Designing a nanobody against the acetyltransferase Rv2170

The target is Rv2170, a GCN5-like protein acetyltransferase from Actinomycetes.

Target sequence: MAIFLIDLPPSDMERRLGDALTVYVDAMRYPRGTETLRAPMWLEHIRRRGWQAVAAVEVTAAEQAEAADTTALPSAAELSNAPMLGVAYGYPGAPGQWWQQQVVLGLQRSGFPRLAIARLMTSYFELTELHILPRAQGRGLGEALARRLLAGRDEDNVLLSTPETNGEDNRAWRLYRRLGFTDIIRGYHFAGDPRAFAILGRTLPL

Starting nanobody, numbered sequentially along the chain: QVQLVETGGGLVQPGGSLRLSCTASGFTGRFSLMTWYRQAPGKQRELVAVIFPNLRLSNYTDSVRGRFTISRDNTKNMVYLQMNSLKPEDTAVYYCNVGNNESWGQGTQVTVSS

Folding the sequences together gives this model.
């Protein structure tokens, strides 16, 4: 078995949306059916200017053995159809995005002055989703996906939100801290979500 | 509780320079934002400059942009305000703050006068 990182253009992500959502649901341990509820949101995100996605895929020994040269890389078709182990995507922040509006409210409630909020919102990439199947966790794939997704980005910073949870649900926190993310807001409740979230930020490039 | 001590103020001629320092103590952890404000006689306290120390982002009110520079010491909870090309209208008591702290220090007086 070999693992490859690939870029997912919008058409590929639309075609493979079910697989990407399955990775998300399994990683978060949400109930089956959550995929269908989240799909319209992910489809809307794909259409945002500057949206970008990457995936980790698994190529089997049988697929490798079919190559004429066993040292050759899998074809683009083989990679685009390979089982998905992980997915990450994001897009540049912009006025009118619900996440940005929520974060601005959170910053205001936390006492940030208008000049600080304006500066922070000027140039950022939102790391919107980053998920690894449970069986593929602990192998550095989360870091590899984040680094590939963010490579070459021109924004000043990357921002993200993550639930404030305990135990093994904190694997994402260890990753973000290792990547140098720091707190901007803690304990924030997005509209309609009872969970507390942190807003984390990190200077680009990584 | 957070304690804030501002230093470095003084009397200076127009066109001169001063460097203000701020020490924040009595807290645990790191602040995501550090700020400078000023208050002239008979006026409300106004924001002058902000810095996100961990994101290397800063911003300024229009009246000081290009003349003032906010910075910090990464190894300490200290923030600085370098003030160049000072004008009489910069005369004020200058205060720093951190995070969403609602308490203020004593401030440091800056007087720009011929």
């Amino acid at each position: 078995m070999a693992i490859f990182l690939i870029d997912l253009p919008p058409s590929d992500m639309e075609r493979r949306l079910g697989d990407a959502l399955t990775v998300y649901v399994d990683a978060m341990r949400y109930p089956r059916g959550t995929e269908t509820l989240r799909a319209p949101m992910w489809l809307e995100h794909i259409r945002r200017r500057g949206w970008q996605a990457v995936a980790a895929v698994e190529v089997t020994a049988a697929e490798q053995a079919e190559a004429a040269d066993t040292t050759a890389l899998p074809s683009a078709a083989e990679l685009s159809n390979a089982p998905m182990l992980g997915v990450a995507y994001g897009y540049p922040g912009a006025p009118g995005q619900w996440w940005q509006q929520q974060v601005v409210l959170g910053l205001q409630r936390s006492g940030f002055p208008r000049l600080a909020i304006a500066r922070l919102m000027t140039s950022y990439f939102e790391l919107t989703e980053l998920h690894i199947l449970p069986r593929a966790q602990g192998r550095g794939l989360g870091e590899a996906l984040a680094r590939r997704l963010l490579a070459g980005r021109d924004e000043d910073n990357v921002l993200l939100s993550t639930p404030e949870t305990n135990g093994e649900d904190n694997r994402a926190w260890r990753l973000y801290r290792r990547l140098g993310f720091t707190d901007i807001i803690r304990g924030y409740h997005f509209a309609g979500d009872p969970r507390a979230f942190a807003i984390l930020g990190r200077t680009l490039p990584l | 509780q957070v304690q804030l001590v501002e230093t470095g103020g003084g009397l200076v001629q127009p066109g001169g320079s001063l460097r203000l320092s701020c020490t924040a103590s009595g807290f645990t952890g790191r602040f995501s934002l550090m700020t400078w404000y000023r208050q002239a006689p008979g006026k409300q306290r106004e924001l002058v400059a902000v810095i996100f120390p961990n994101l290397r982002l800063s911003n300024y009110t229009d009246s000081v942009r290009g003349r003032f520079t906010i910075s910090r010491d990464n190894t300490k909870n200290m923030v600085y305000l370098q003030m160049n090309s000072l004008k009489p209208e910069d005369t004020a008591v200058y205060y720093c703050n951190v995070g969403n702290n609602e308490s203020w220090g004593q401030g440091t007086q800056v007087t720009v006068s011929s």

The structures and binding outcomes described here are all computed, estimated from predicted interfaces, and none has been measured in the laboratory.

The first candidate carries R30S + N54G + R56S. R30 is in CDR1 of the binder and only grazes the target's T182. N54 and R56 are both in CDR2, where N54 rests against T182 and R56 lightly meets T203. Engineered into the parent sequence, the three mutations together are predicted to preserve binding to the target, so the parent stays as it was. S30 and S56 have no lasting contact with the target, and G54 keeps only light ones with T182 and T203, while the binder's unchanged S32 now packs against I184. Most of the contacts given up were slight to begin with, which may be why so little changes.

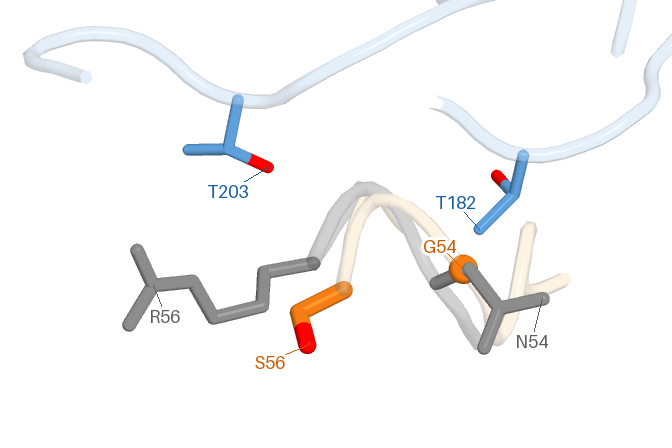
N54G and R56S in CDR2, near T182 and T203 of the target, with the old side chains in gray, the new ones in orange and the target's residues in blue. Each close-up shows one of several predicted models, with close polar atoms joined by dashes; the discussion ignores those that don't recur across predictions.

The next candidate combines R30H + S32A + L55D. R30 touches T182 weakly, and S32, also in CDR1, makes slight contact with F112, D183 and I184. L55 in CDR2 does much more: its side chain packs against N157, G201 and R202, and its backbone hydrogen-bonds to T203. The interaction made by this variant is predicted to lose a great deal of strength against the parent sequence, which is kept. The model gives no reliable placement for the new side chains, so their contacts can't be read. One likely contributor is L55D, which puts a negative charge where a nonpolar side chain was packed, but the three mutations were not separated.

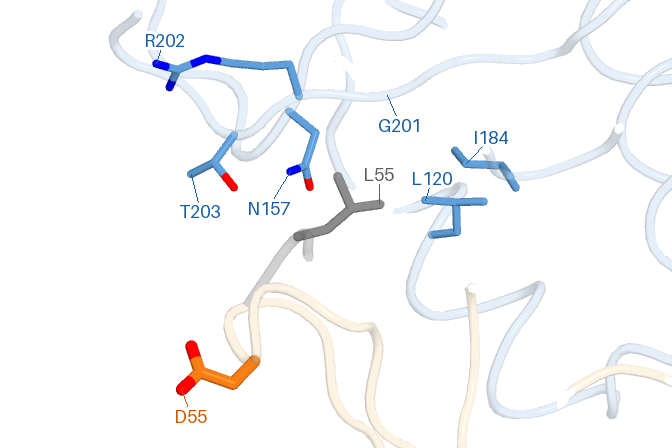
L55D laid onto the earlier design's pose, with L120, N157, I184, G201, R202 and T203 of the target.

Now consider L33F + L57F + N100Y, one mutation in each CDR. L33 packs against F112, P113 and A116 of the target. L57 lies against R119, L120, D156 and N157, and N100 in CDR3 just reaches S110. Probably, these mutations leave the binder binding the target far less tightly, according to the prediction, and the parent sequence is unchanged. The modelled complex is too uncertain to show what the new rings touch. All three replacements are bulkier than the originals, so crowding is a plausible cause, though which position suffers most remains open.

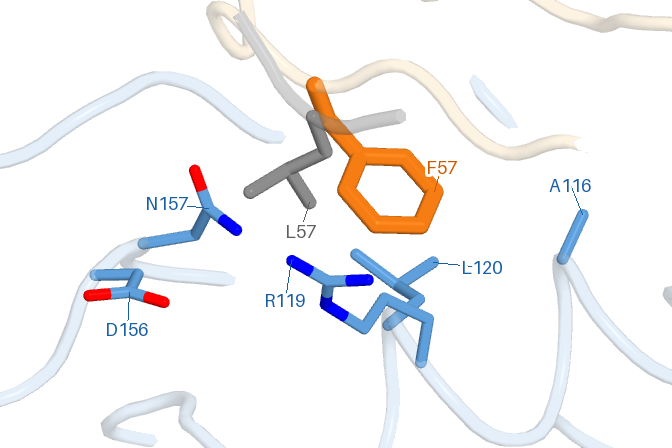
L57F in CDR2, with A116, R119, L120, D156 and N157 of the target.

The following candidate, L55H + R56F + N59G, lies entirely in CDR2. L55 has the packing and backbone hydrogen bond already described, and R56 lightly meets T203. N59 uses its side chain to hydrogen-bond to the backbone of L115 and also packs against L115 and R119. The predicted verdict on L55H + R56F + N59G is greatly reduced binding, and the parent sequence stays in place. No dependable pose emerges for the altered residues. Glycine has no side chain with which to replace N59's hydrogen bond, which may be part of the loss, but the other two mutations could matter as much.

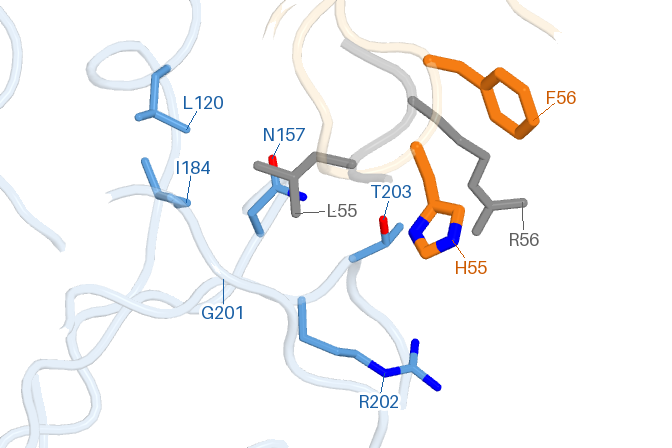
L55H and R56F laid onto the earlier design's pose, with L120, N157, I184, G201, R202 and T203 of the target.

Another CDR2 set is F52G + N54S + N59E. The F52 ring packs against F112, A116 and L120, N54 rests on T182, and N59 makes its hydrogen bond and packing contacts with L115 and R119. Engineered into the parent sequence, this trio is predicted to loosen binding to the target severely, so it is not carried forward. The new contacts can't be assigned with confidence. F52G removes a large aromatic side chain from a nonpolar patch, a reasonable suspect, although the candidate doesn't isolate it.

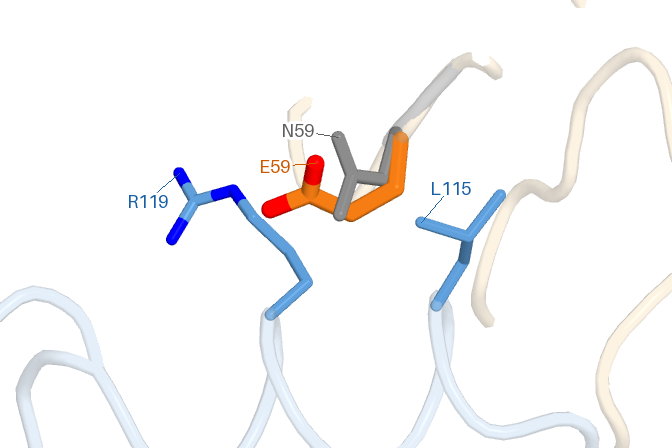
N59E laid onto the earlier design's pose, beside L115 and R119 of the target.

The next candidate is R30S + S32P + P53T. R30 and S32 in CDR1 make only the light contacts noted above, and P53 in CDR2 has no steady contact with the target. The interaction made by this variant is predicted to gain strength over the parent sequence, and all three mutations are carried into a new parent. P32 now packs against F112, while S30 and T53 have no steady contacts. Elsewhere, L33 no longer packs on F112, and the backbone hydrogen bond to T203 passes from L55 to R56. Proline's nonpolar surface suits the F112 ring, which may help, but the gain belongs to the group.

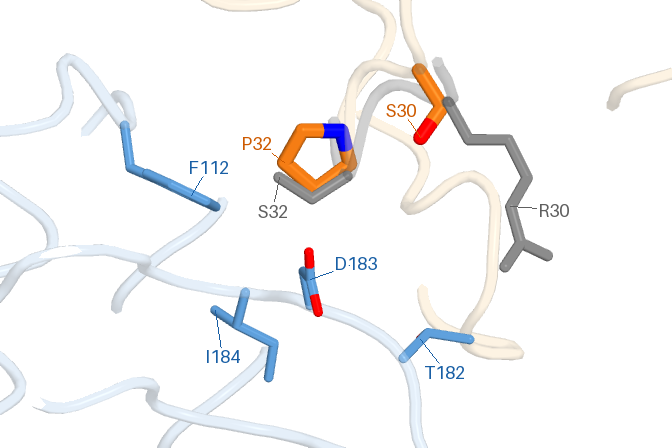
S32P and R30S in CDR1, with F112, T182, D183 and I184 of the target.

In this new parent, N54G is tried alone. As before, N54 in CDR2 packs against T182. Probably, N54G leaves the binder binding the target more tightly, on the computed evidence, and G54 joins the parent sequence. The new residue makes only light contact with T182 and T203, so the contacts don't explain the gain. One possibility is that a polar side chain was of little value here. The same mutation was part of the first candidate, which came out level, but there it had different companions and a different parent.

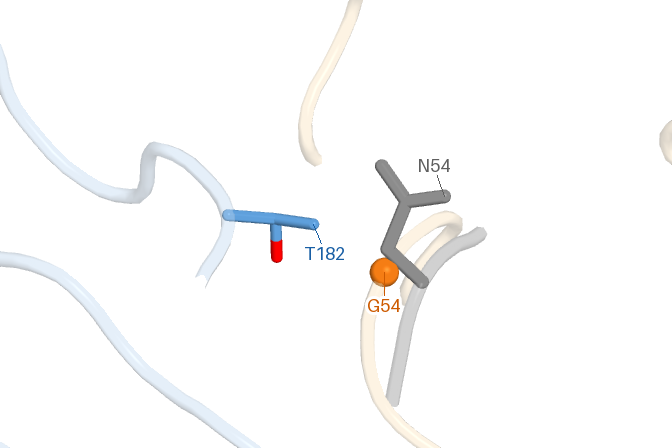
N54G in CDR2, beside T182 of the target.

E102K moves to CDR3, where E102 has no steady contact with the target. The predicted verdict on E102K is unchanged binding, and the parent sequence keeps E102. K102 has no steady contact either. The mutation reverses a charge, but with no partner nearby on the target, that reversal seems to matter little.

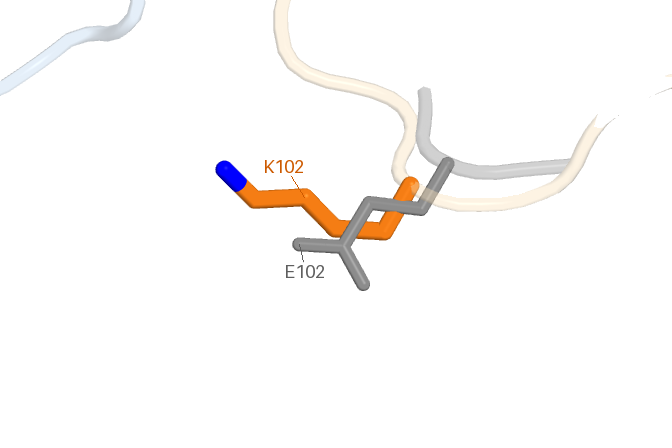
E102K in CDR3, with no target residue close enough to be drawn.

V50D returns to CDR2, where V50 packs its small nonpolar side chain against L115 and A116. Engineered into the parent sequence, V50D is predicted to loosen binding to the target by a large margin, and V50 is retained. This time the new contacts can be read: D50 forms a salt bridge with R119, and P32 gains packing on I184. Against that, L47 loses its packing on P113 and L115, and L57 loses N157. The likely lesson is that a charged group fits poorly among these nonpolar neighbors, and that one salt bridge doesn't repay the lost packing.

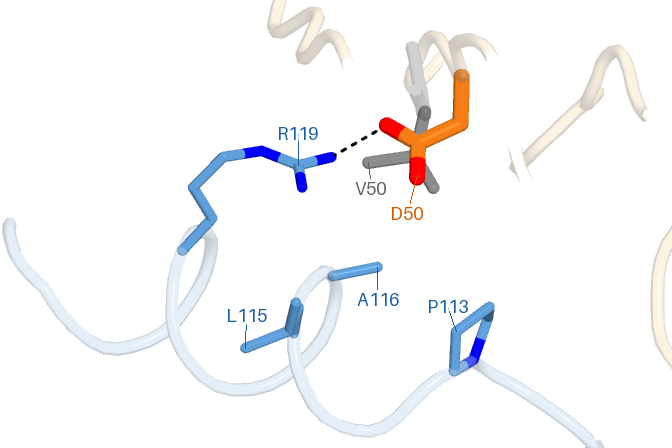
V50D in CDR2, with P113, L115, A116 and R119 of the target.

V50P tests the same position with a nonpolar replacement, against the same contacts with L115 and A116. The interaction made by the V50P variant is predicted to lose much of its strength against the parent sequence, so V50 remains. The pose is too doubtful to give contacts for P50. Being nonpolar is evidently not enough here; proline's rigid ring may disturb the local backbone.

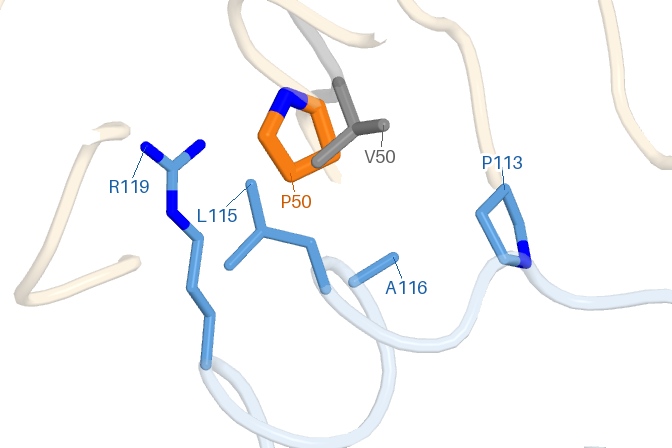
V50P in CDR2, with P113, L115, A116 and R119 of the target.

F52N + L55F + N59D changes three CDR2 contact residues at once. F52 packs on F112, A116 and L120. L55 in this parent packs on N157, I184, G201 and R202, and N59 bonds to the backbone of L115 while packing on L115 and R119. Probably, the three mutations leave the binder binding the target far less tightly, as modelled, and none is kept. Their new contacts are unresolved. F52N trades an aromatic ring for a polar side chain at a nonpolar site, which may contribute, but the shares of the three can't be divided.

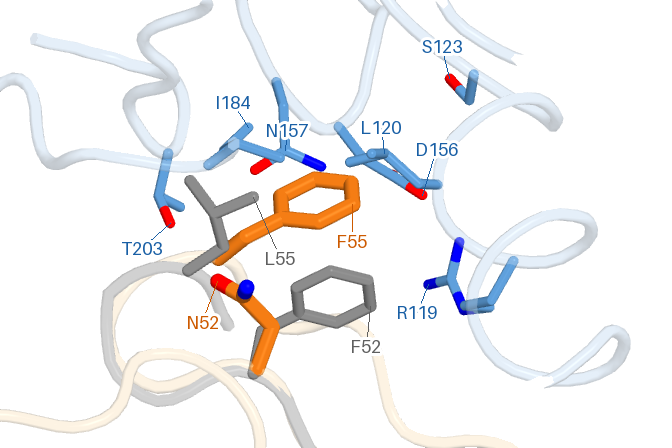
L55F and F52N laid onto the earlier design's pose, with R119, L120, S123, D156, N157, I184 and T203 of the target.

G54L puts a larger side chain at the position that recently became glycine, where G54 lightly touches T182 and T203. The predicted verdict on G54L is sharply reduced binding, and G54 stays. Yet L54 packs on T182, and its backbone hydrogen-bonds to T203, so the visible contacts increase and don't explain the loss. Leucine's bulk may carry a cost that a contact list doesn't show.

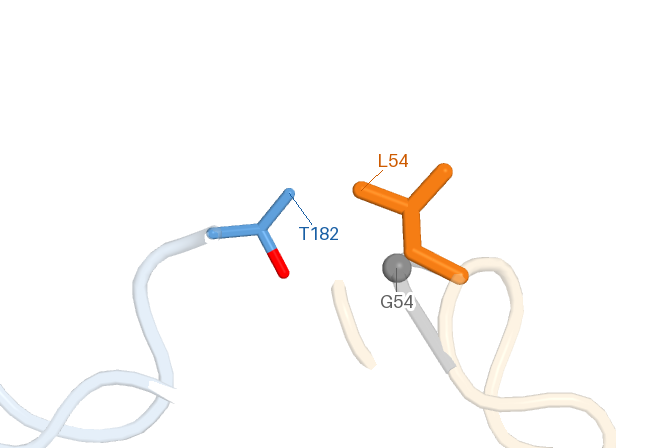
G54L in CDR2, beside T182 of the target.

L55N changes L55 by itself, with its packing on N157, I184, G201 and R202 at stake. Engineered into the parent sequence, L55N is predicted to loosen binding to the target dramatically, and L55 is kept. N55 has no trustworthy placement. Asparagine is close to leucine in size but polar, so the loss of nonpolar character is the likeliest reason.

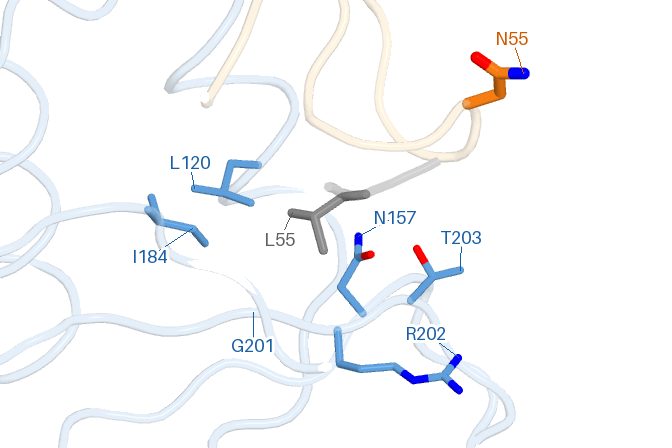
L55N laid onto the earlier design's pose, with L120, N157, I184, G201, R202 and T203 of the target.

L33N makes the same exchange in CDR1, where L33 packs on F112, P113 and A116. The interaction made by the L33N variant is predicted to lose most of its advantage against the parent sequence, a large drop, and L33 remains. Again the model can't settle the new side chain. A polar group facing this nonpolar trio probably costs more than it returns.

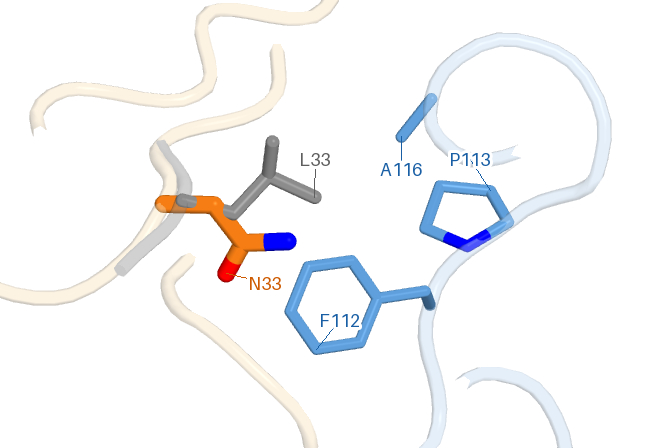
L33N laid onto the earlier design's pose, with F112, P113 and A116 of the target.

T28I is also in CDR1, but T28 has no steady contact with the target. Probably, T28I leaves the binder binding the target just as tightly, by the same kind of estimate, and the parent sequence keeps T28. I28 makes no steady contact either, so the added nonpolar surface appears to have nothing on the target to meet.

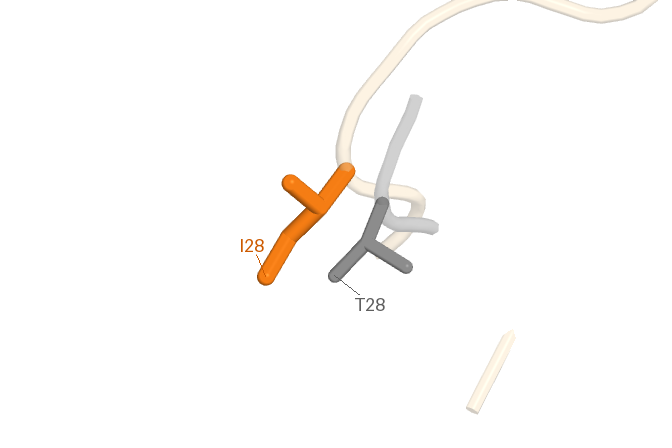
T28I in CDR1, with no target residue close enough to be drawn.

G99P is in CDR3, where G99 makes no steady contact with the target. The predicted verdict on G99P is improved binding, and P99 enters the parent sequence. P99 packs on G111 and F112, and P32 picks up I184. Its neighbor N100 now packs on S110 and hydrogen-bonds through its side chain to the S110 backbone. Added nonpolar contact with F112 is a likely part of the gain.

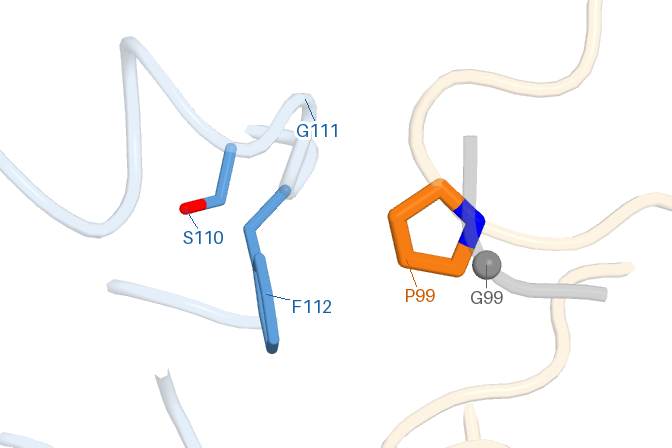
G99P in CDR3, with S110, G111 and F112 of the target.

The best design overall is therefore the parent sequence that includes G99P. It carries R30S, S32P, P53T, N54G and G99P, and is predicted to bind far better than the starting nanobody.

Final nanobody: QVQLVETGGGLVQPGGSLRLSCTASGFTGSFPLMTWYRQAPGKQRELVAVIFTGLRLSNYTDSVRGRFTISRDNTKNMVYLQMNSLKPEDTAVYYCNVPNNESWGQGTQVTVSS

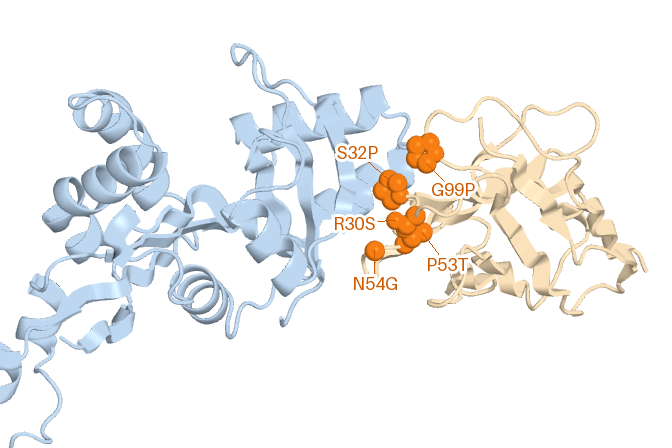
The whole final complex, with the target in pale blue, the binder in pale orange and the side chains that differ from the start as orange spheres.

What the predictions favor for this target is a nonpolar core on the binder, made by L33, L47, V50, F52, L55 and L57, set against a surface that includes F112, P113, L115, A116, L120 and I184. The evidence is firmest where mutations were made alone: asparagine is strongly disfavored at 33 and 55, and so are aspartate and proline at 50. Replacements at 52 and 57 failed only in groups, so keeping F52 and L57 is sensible but less certain, and L47 was never changed. Around this core, N59 and N100 offer side-chain hydrogen bonds to the target's backbone, while R56 and S58 contribute through their own backbones. Every change at 59 came in a failing group, which makes asparagine the cautious choice. Position 54 favors glycine and disfavors leucine, even though leucine makes more contacts. Proline is favored at 99, and at 32 it arrived in a successful group. Positions 28 and 102, away from the target, tolerated the one change each received. Above all, avoid placing polar or charged groups in the nonpolar core, and don't assume that an extra contact or salt bridge means a better binder.